The target was bacterial single-stranded DNA-binding protein.

Target sequence: MEDCYNHVELCGGVLTAPEPSHTNHGESFYRFLLSVPRLSGLNDELPVLVRESLLPADLSPGDTVTLLGQLRSFNNRSGIGQRLVLSVFARSLVKSPGAEIKNHIRLCGAVCKPPVLRSTPLGREICDLLLAVNRRCGRSDYLPVICWGLLARQAAELTTGDSFCAEGRVQSRVYLKVVDGETQQRTAYEVSVMHMANREDFPPE

Starting minibinder sequence: MKRIEELKKKATIVEDYEELQAIAKNSVDFDFFVEYDEEEGLYYYFLAVKDKDGNEYLYAYPSSEEDLLVR

Predicted starting complex, target first:
């Protein structure tokens, strides 16, 4: 799909102090968690990856920042932890005291496995998608996407290879998993869809 | 005051679940969440919404039915 799109805008509070992550092609990267409250007051705690050159001086927990970037996935081959690792890759990161909270993502990509539609006793419908979103360099990001209600029914009609565009938020979800008889707390990351969209409606990147 | 009591005071109660879905469809942002009221033995299915002008509203549907959010 030539018409892929991946644009994230976040405004929230720094939760953890930035720490070194890795070096890639001579560039140092830092990571931290960004906390973005939802309307309910629930906080999405999102992992951010940023080049050292873009990291504001003295960034500390409690600072408000505005980020523009992409949601990216990495394949964790270590055998430890989750295989698909998501991170918000910052292209711009600035301190923005007093700025309005924001969590907005625009995505276009291809459905890469059959959608999974589920219903609950209250009649809530949930559809899980996995979206392949190509970067200009030729690499792909594999992004979990969740749709609710009528959007879930519409998404469930998609098949592998179909184009899908949407606006929504990047969210974290804490869940419990039993591993070797012990309960462990895990965090999943996903895109929660607010509206389906057409690629033509998104601004040029 | 408990979180559930604060939320119940703010929320407009709706009579059926489909009303929440219709409200969410017409919003520019929404957040669905659930709280259990131990005193009543009821789940409160909340919907927080924001309209295009930035106004925020809270709605709730009370039910004895447990509905687990499954990922």

Every structure and binding effect described here was predicted by computation, and none was measured.

## Mutant 1: Gln21Asp

Gln21Asp, in the binder's second helix, had a positive predicted effect. The glutamine had only grazed target Gly123 and Gly149, whereas the aspartate rested against target Gly149 and Leu150 and hydrogen-bonded to the Leu150 backbone. A short carboxylate is a good acceptor for a backbone amide, which may explain the gain. Binder Asp67 also picked up a hydrogen bond to the backbone of target Leu122. This mutant became the baseline.

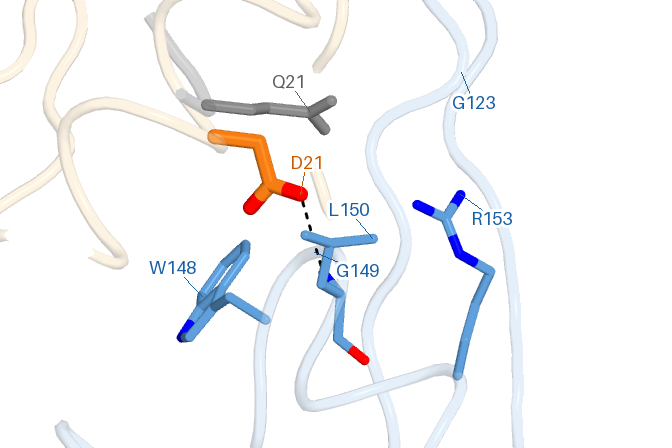
Gln21Asp, with the old side chain in gray, the new one in orange, and target residues including Gly123, Gly149 and Leu150 in blue. Here and below, any dashes link polar atoms that lie close in one sampled model; the text counts only contacts that most of the models share.

## Mutant 2: Glu65Lys

The predicted effect of Glu65Lys, a charge reversal in the binder's C-terminal loop, was neutral. Both side chains lay against target Pro121 and Leu122. The lysine added a hydrogen bond to the Pro121 backbone, and binder Asp21 formed a salt bridge with target Arg124, without any net benefit. Charge seemed to matter little beside these nonpolar target residues, and Glu65 stayed.

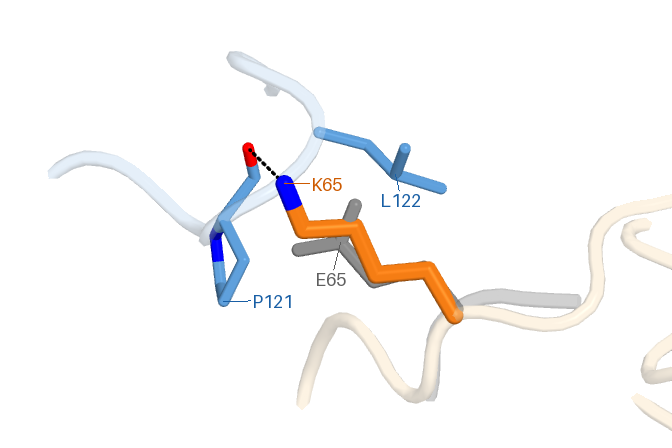
Glu65Lys beside target Pro121 and Leu122.

## Mutant 3: Tyr17Glu

In the binder's second helix, Tyr17Glu had a strongly negative predicted effect. The tyrosine had leaned against target Arg124, while the mutant could not be placed reliably on the target. Although glutamate can pair with arginine, the result suggested that a broad aromatic surface mattered more here than an opposite charge. The baseline kept Tyr17.

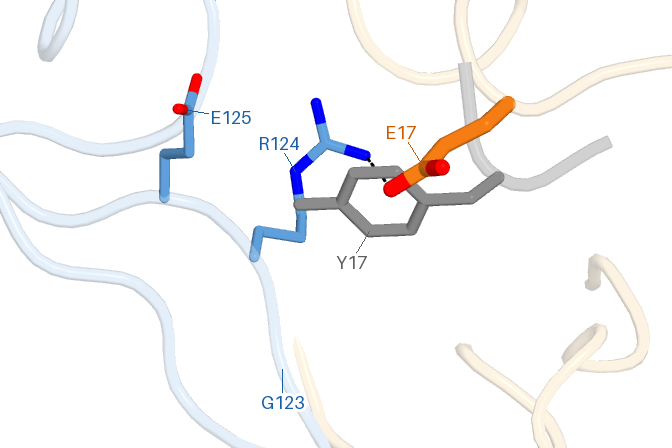
Tyr17Glu with target Gly123, Arg124 and Glu125.

## Mutant 4: Asp29Lys

For Asp29Lys, in the binder's first strand, the predicted effect was large and negative. The aspartate had touched target Leu39 and formed a salt bridge with target Arg169. No dependable model of the mutant complex emerged. Lysine would replace that attraction with a like charge near the arginine, a plausible cause of the loss. The mutation was dropped.

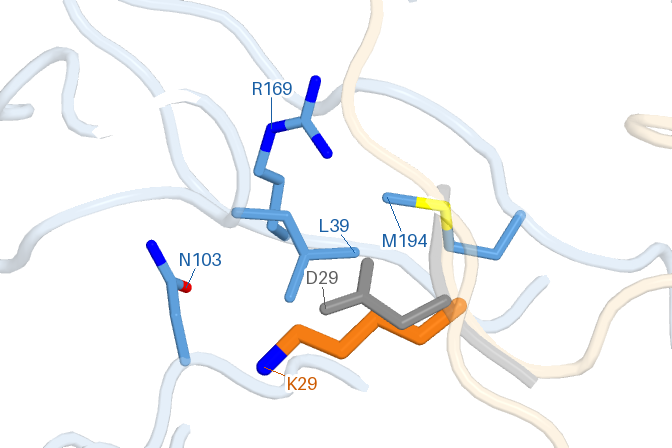
Asp29Lys overlaid on the baseline complex, near target Leu39, Arg169 and Met194.

## Mutant 5: Leu69Ile

Leu69Ile, in the binder's C-terminal loop, was predicted to be about neutral. Leucine had sat against target Thr120 and Ile126, while isoleucine, which branches closer to the backbone, made no consistent contact with the target. Those particular contacts therefore appeared dispensable, at least when the side chain kept its size and hydrophobicity. Leu69 remained in the baseline.

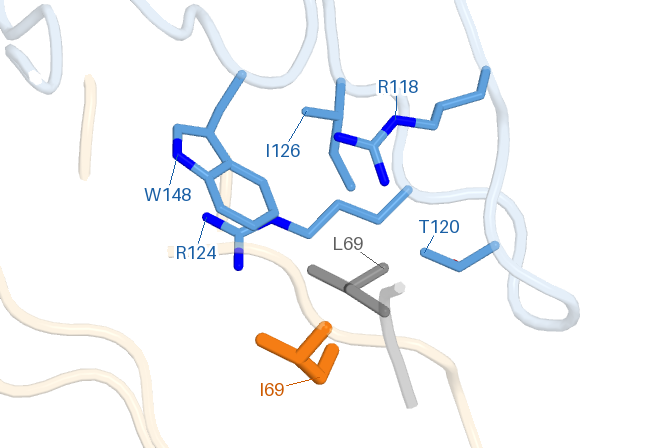
Leu69Ile with target Arg118, Thr120 and Ile126.

## Mutant 6: Phe30Asp

A sharply negative predicted effect followed from Phe30Asp in the binder's first strand. Phenylalanine had pressed against target Met194 while its backbone hydrogen-bonded to target Arg169. With aspartate, the binder's position became uncertain. A small, charged group is costly to strip of water and was probably a poor partner for the methionine. Phe30 was retained.

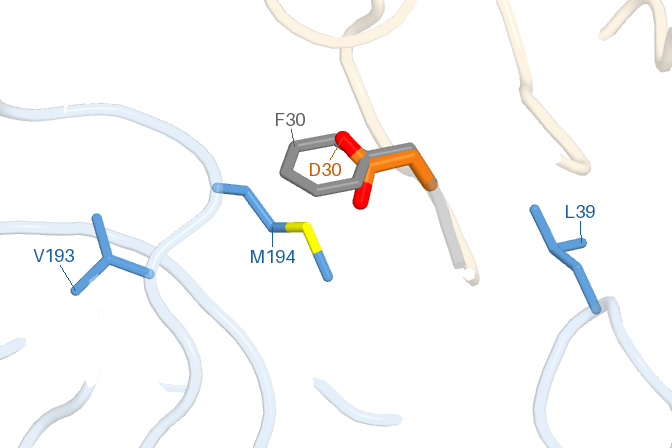
Phe30Asp superimposed on the baseline complex, with target Leu39, Val193 and Met194.

## Mutant 7: Tyr45Leu

Tyr45Leu changed the binder's second strand, and its predicted effect was strongly negative. The tyrosine had contacted target Leu122, and the mutant gave no trustworthy bound arrangement. Hydrophobicity alone was apparently insufficient. The ring may have supplied the reach needed to meet Leu122, or it may have supported the binder's own fold. The baseline was unchanged.

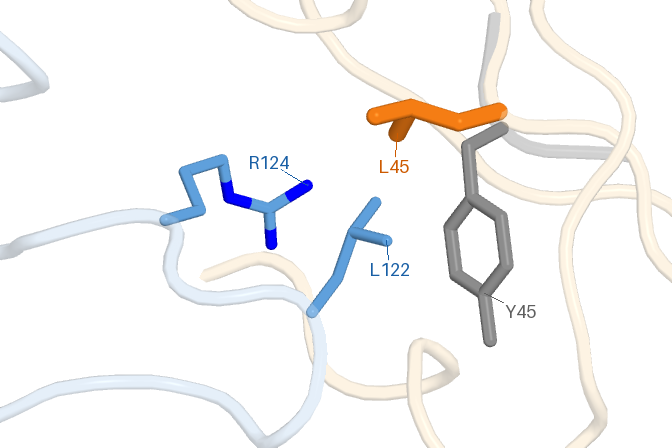
Tyr45Leu near target Leu122 and Arg124.

## Mutant 8: Phe30Gln

The predicted effect of Phe30Gln, in the binder's first strand, was negative. Glutamine preserved both the backbone hydrogen bond to target Arg169 and the contact with target Met194. Elsewhere, salt bridges were lost between binder Asp31 and target Arg169, and between binder Arg71 and target Asp128. The penalty was smaller than with aspartate, consistent with a site that preferred a large nonpolar ring and tolerated a neutral amide better than a charge. The baseline kept its phenylalanine.

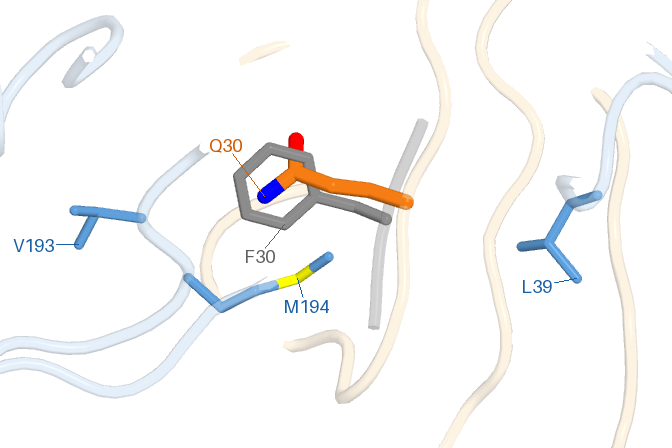
Phe30Gln alongside target Leu39, Val193 and Met194.

## Mutant 9: Leu69Trp

With Leu69Trp in the binder's C-terminal loop, the predicted effect was severely negative. Leucine had fitted against target Thr120 and Ile126, but the mutant complex was too uncertain for contacts to be assigned. Since isoleucine had been tolerated without those contacts, the bulk of the indole ring was a likelier cause than their loss. The mutation was not kept.

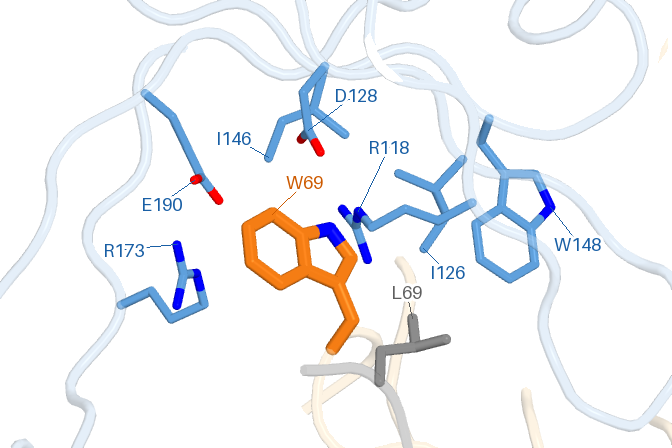
Leu69Trp among target residues including Arg118, Ile126, Ile146 and Trp148.

## Mutant 10: Asp29Glu

Asp29Glu lengthened an acidic side chain in the binder's first strand, with a positive predicted effect. Glutamate maintained the contact with target Leu39, but the aspartate's salt bridge to target Arg169 was absent from this model. The contacts thus did not explain the gain, although the negative charge was preserved. Glu29 joined Asp21 in the new baseline.

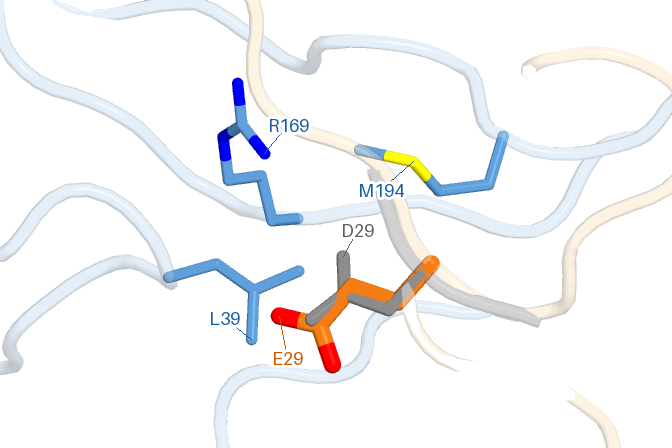
Asp29Glu with target Leu39, Arg169 and Met194.

## Mutant 11: Asp67Gln

Asp67Gln, in the binder's C-terminal loop, produced a large negative predicted effect. The aspartate had nestled against target Thr120 and Leu122, hydrogen-bonding to the threonine and to the leucine's backbone. The mutant had no well-defined placement. Longer and uncharged, glutamine probably could not reproduce that close polar fit. Asp67 was retained.

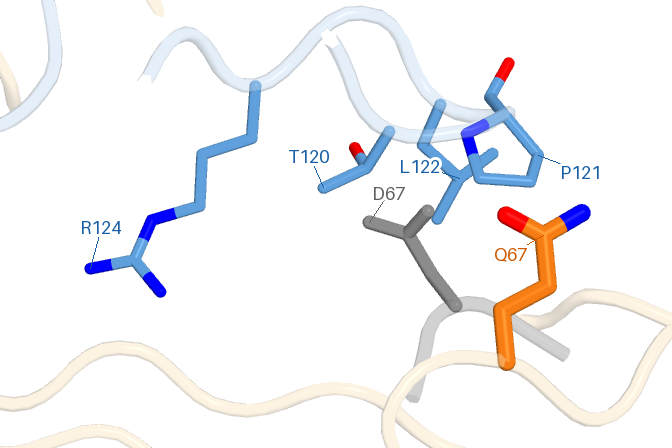
Asp67Gln overlaid on the baseline complex, beside target Thr120, Pro121, Leu122 and Arg124.

## Mutant 12: Glu29Met

The predicted effect was strongly negative for Glu29Met in the binder's first strand. Glutamate had rested on target Leu39, and the methionine version could not be modelled convincingly in complex. Methionine would ordinarily suit a leucine neighbor, so the result pointed to a need for negative charge near target Arg169, even without a direct salt bridge. Glu29 stayed.

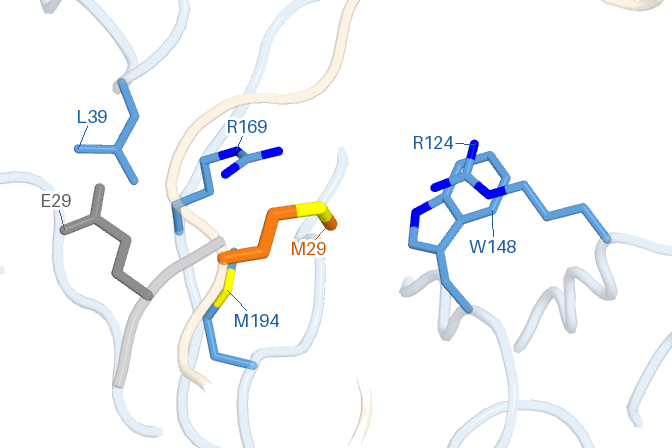
Glu29Met superimposed on the baseline complex, with target Leu39, Arg169 and Met194.

## Mutant 13: Phe32Leu

Phe32Leu, further along the binder's first strand, had a negative predicted effect. Both side chains touched target Arg124, so no lost partner accounted for the difference. A flat aromatic ring can interact favorably with arginine's guanidinium group, and leucine may have made a poorer version of the same contact. The baseline kept Phe32.

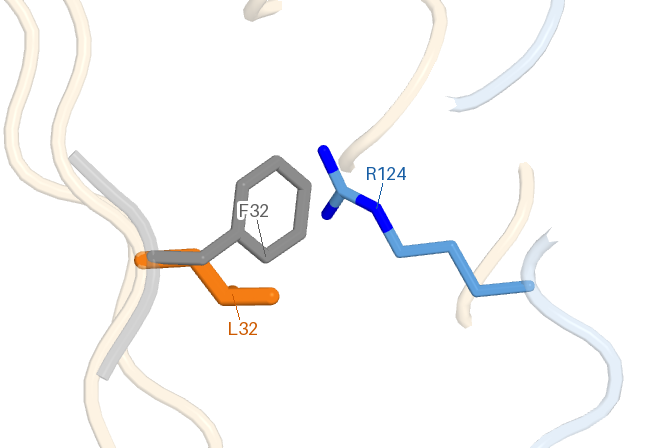
Phe32Leu next to target Arg124.

## Mutant 14: Phe33Tyr

Phe33Tyr added a hydroxyl to a ring in the binder's first strand, and the predicted effect was sharply negative. Phenylalanine had lain against target Ser40, whereas the mutant's binding arrangement was unresolved. That contact alone did not explain so large a loss, though the hydroxyl may have lacked room or a hydrogen-bonding partner. The mutation was set aside.

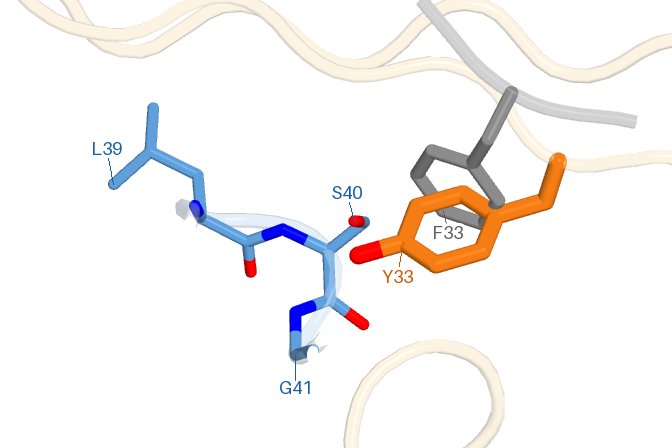
Phe33Tyr overlaid on the baseline complex, near target Leu39, Ser40 and Gly41.

## Mutant 15: Glu29Val

Glu29Val, in the binder's first strand, carried a large negative predicted effect. Glutamate had contacted target Leu39, but no credible complex was obtained with valine, even though valine generally suits strands. Lysine, methionine and valine differed in shape yet all lacked a carboxylate, strengthening the inference that this position needed an acid. The baseline did not change.

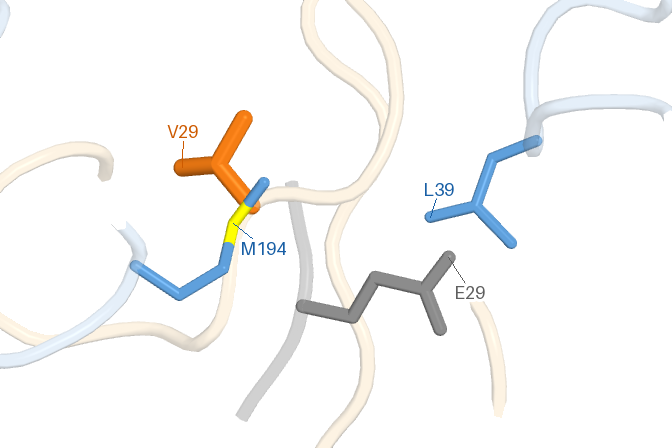
Glu29Val superimposed on the baseline complex, beside target Leu39 and Met194.

## Mutant 16: Lys25Gln

For Lys25Gln, in the binder's second helix, the predicted effect was positive. Glutamine lay against target Leu150 as lysine had, and the contact changes appeared elsewhere. Binder Glu29 now touched target Arg169 and formed a salt bridge with it, and binder Phe30 reached target Trp148. Meanwhile, target Arg169 lost its hydrogen bond to the Phe30 backbone and its salt bridge with binder Asp31, and binder Arg71 lost its salt bridge with target Asp128.

Removing a positive charge may have helped against this arginine-rich surface, but the mixed changes singled out no cause. The mutation was carried forward.

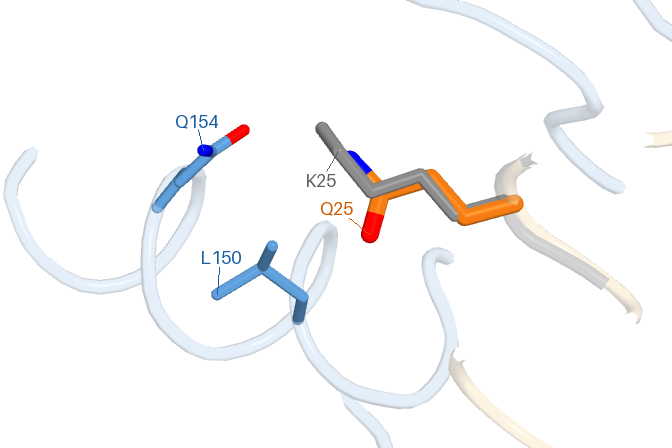
Lys25Gln with target Leu150 and Gln154.

## What the predictions favored

The best design combined Gln21Asp, Lys25Gln and Asp29Glu. Relative to the start, their joint predicted effect was strongly positive, and the interface was modelled with confidence.

Final sequence: MKRIEELKKKATIVEDYEELDAIAQNSVEFDFFVEYDEEEGLYYYFLAVKDKDGNEYLYAYPSSEEDLLVR

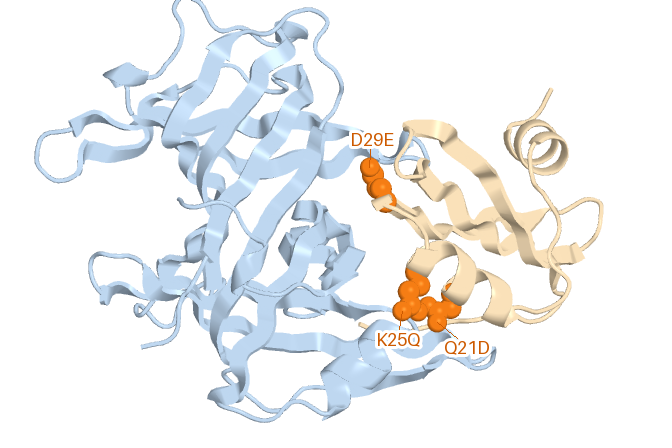
The whole final complex, with the target in pale blue, the binder in pale orange, and side chains that differ from the start as orange spheres.

The predictions favored a binder with well-placed acids: Asp21 at the backbone of target Leu150, Asp67 at target Thr120 and Leu122, and an acid at position 29, preferably glutamate, near target Leu39 and Arg169. At binder position 25, neutral glutamine was preferred to lysine.

Aromatic side chains also appeared to carry the interface. Binder Tyr17 and Phe32 met target Arg124, binder Phe30 met target Trp148 and Met194, binder Phe33 met target Ser40, and binder Tyr45 met target Leu122.

The binder tolerated lysine at 65 and isoleucine at 69. The predictions argued against removing the acid at 29 or 67, exchanging the interface rings for aliphatic or polar side chains, adding a hydroxyl at 33, or placing a residue as bulky as tryptophan at 69.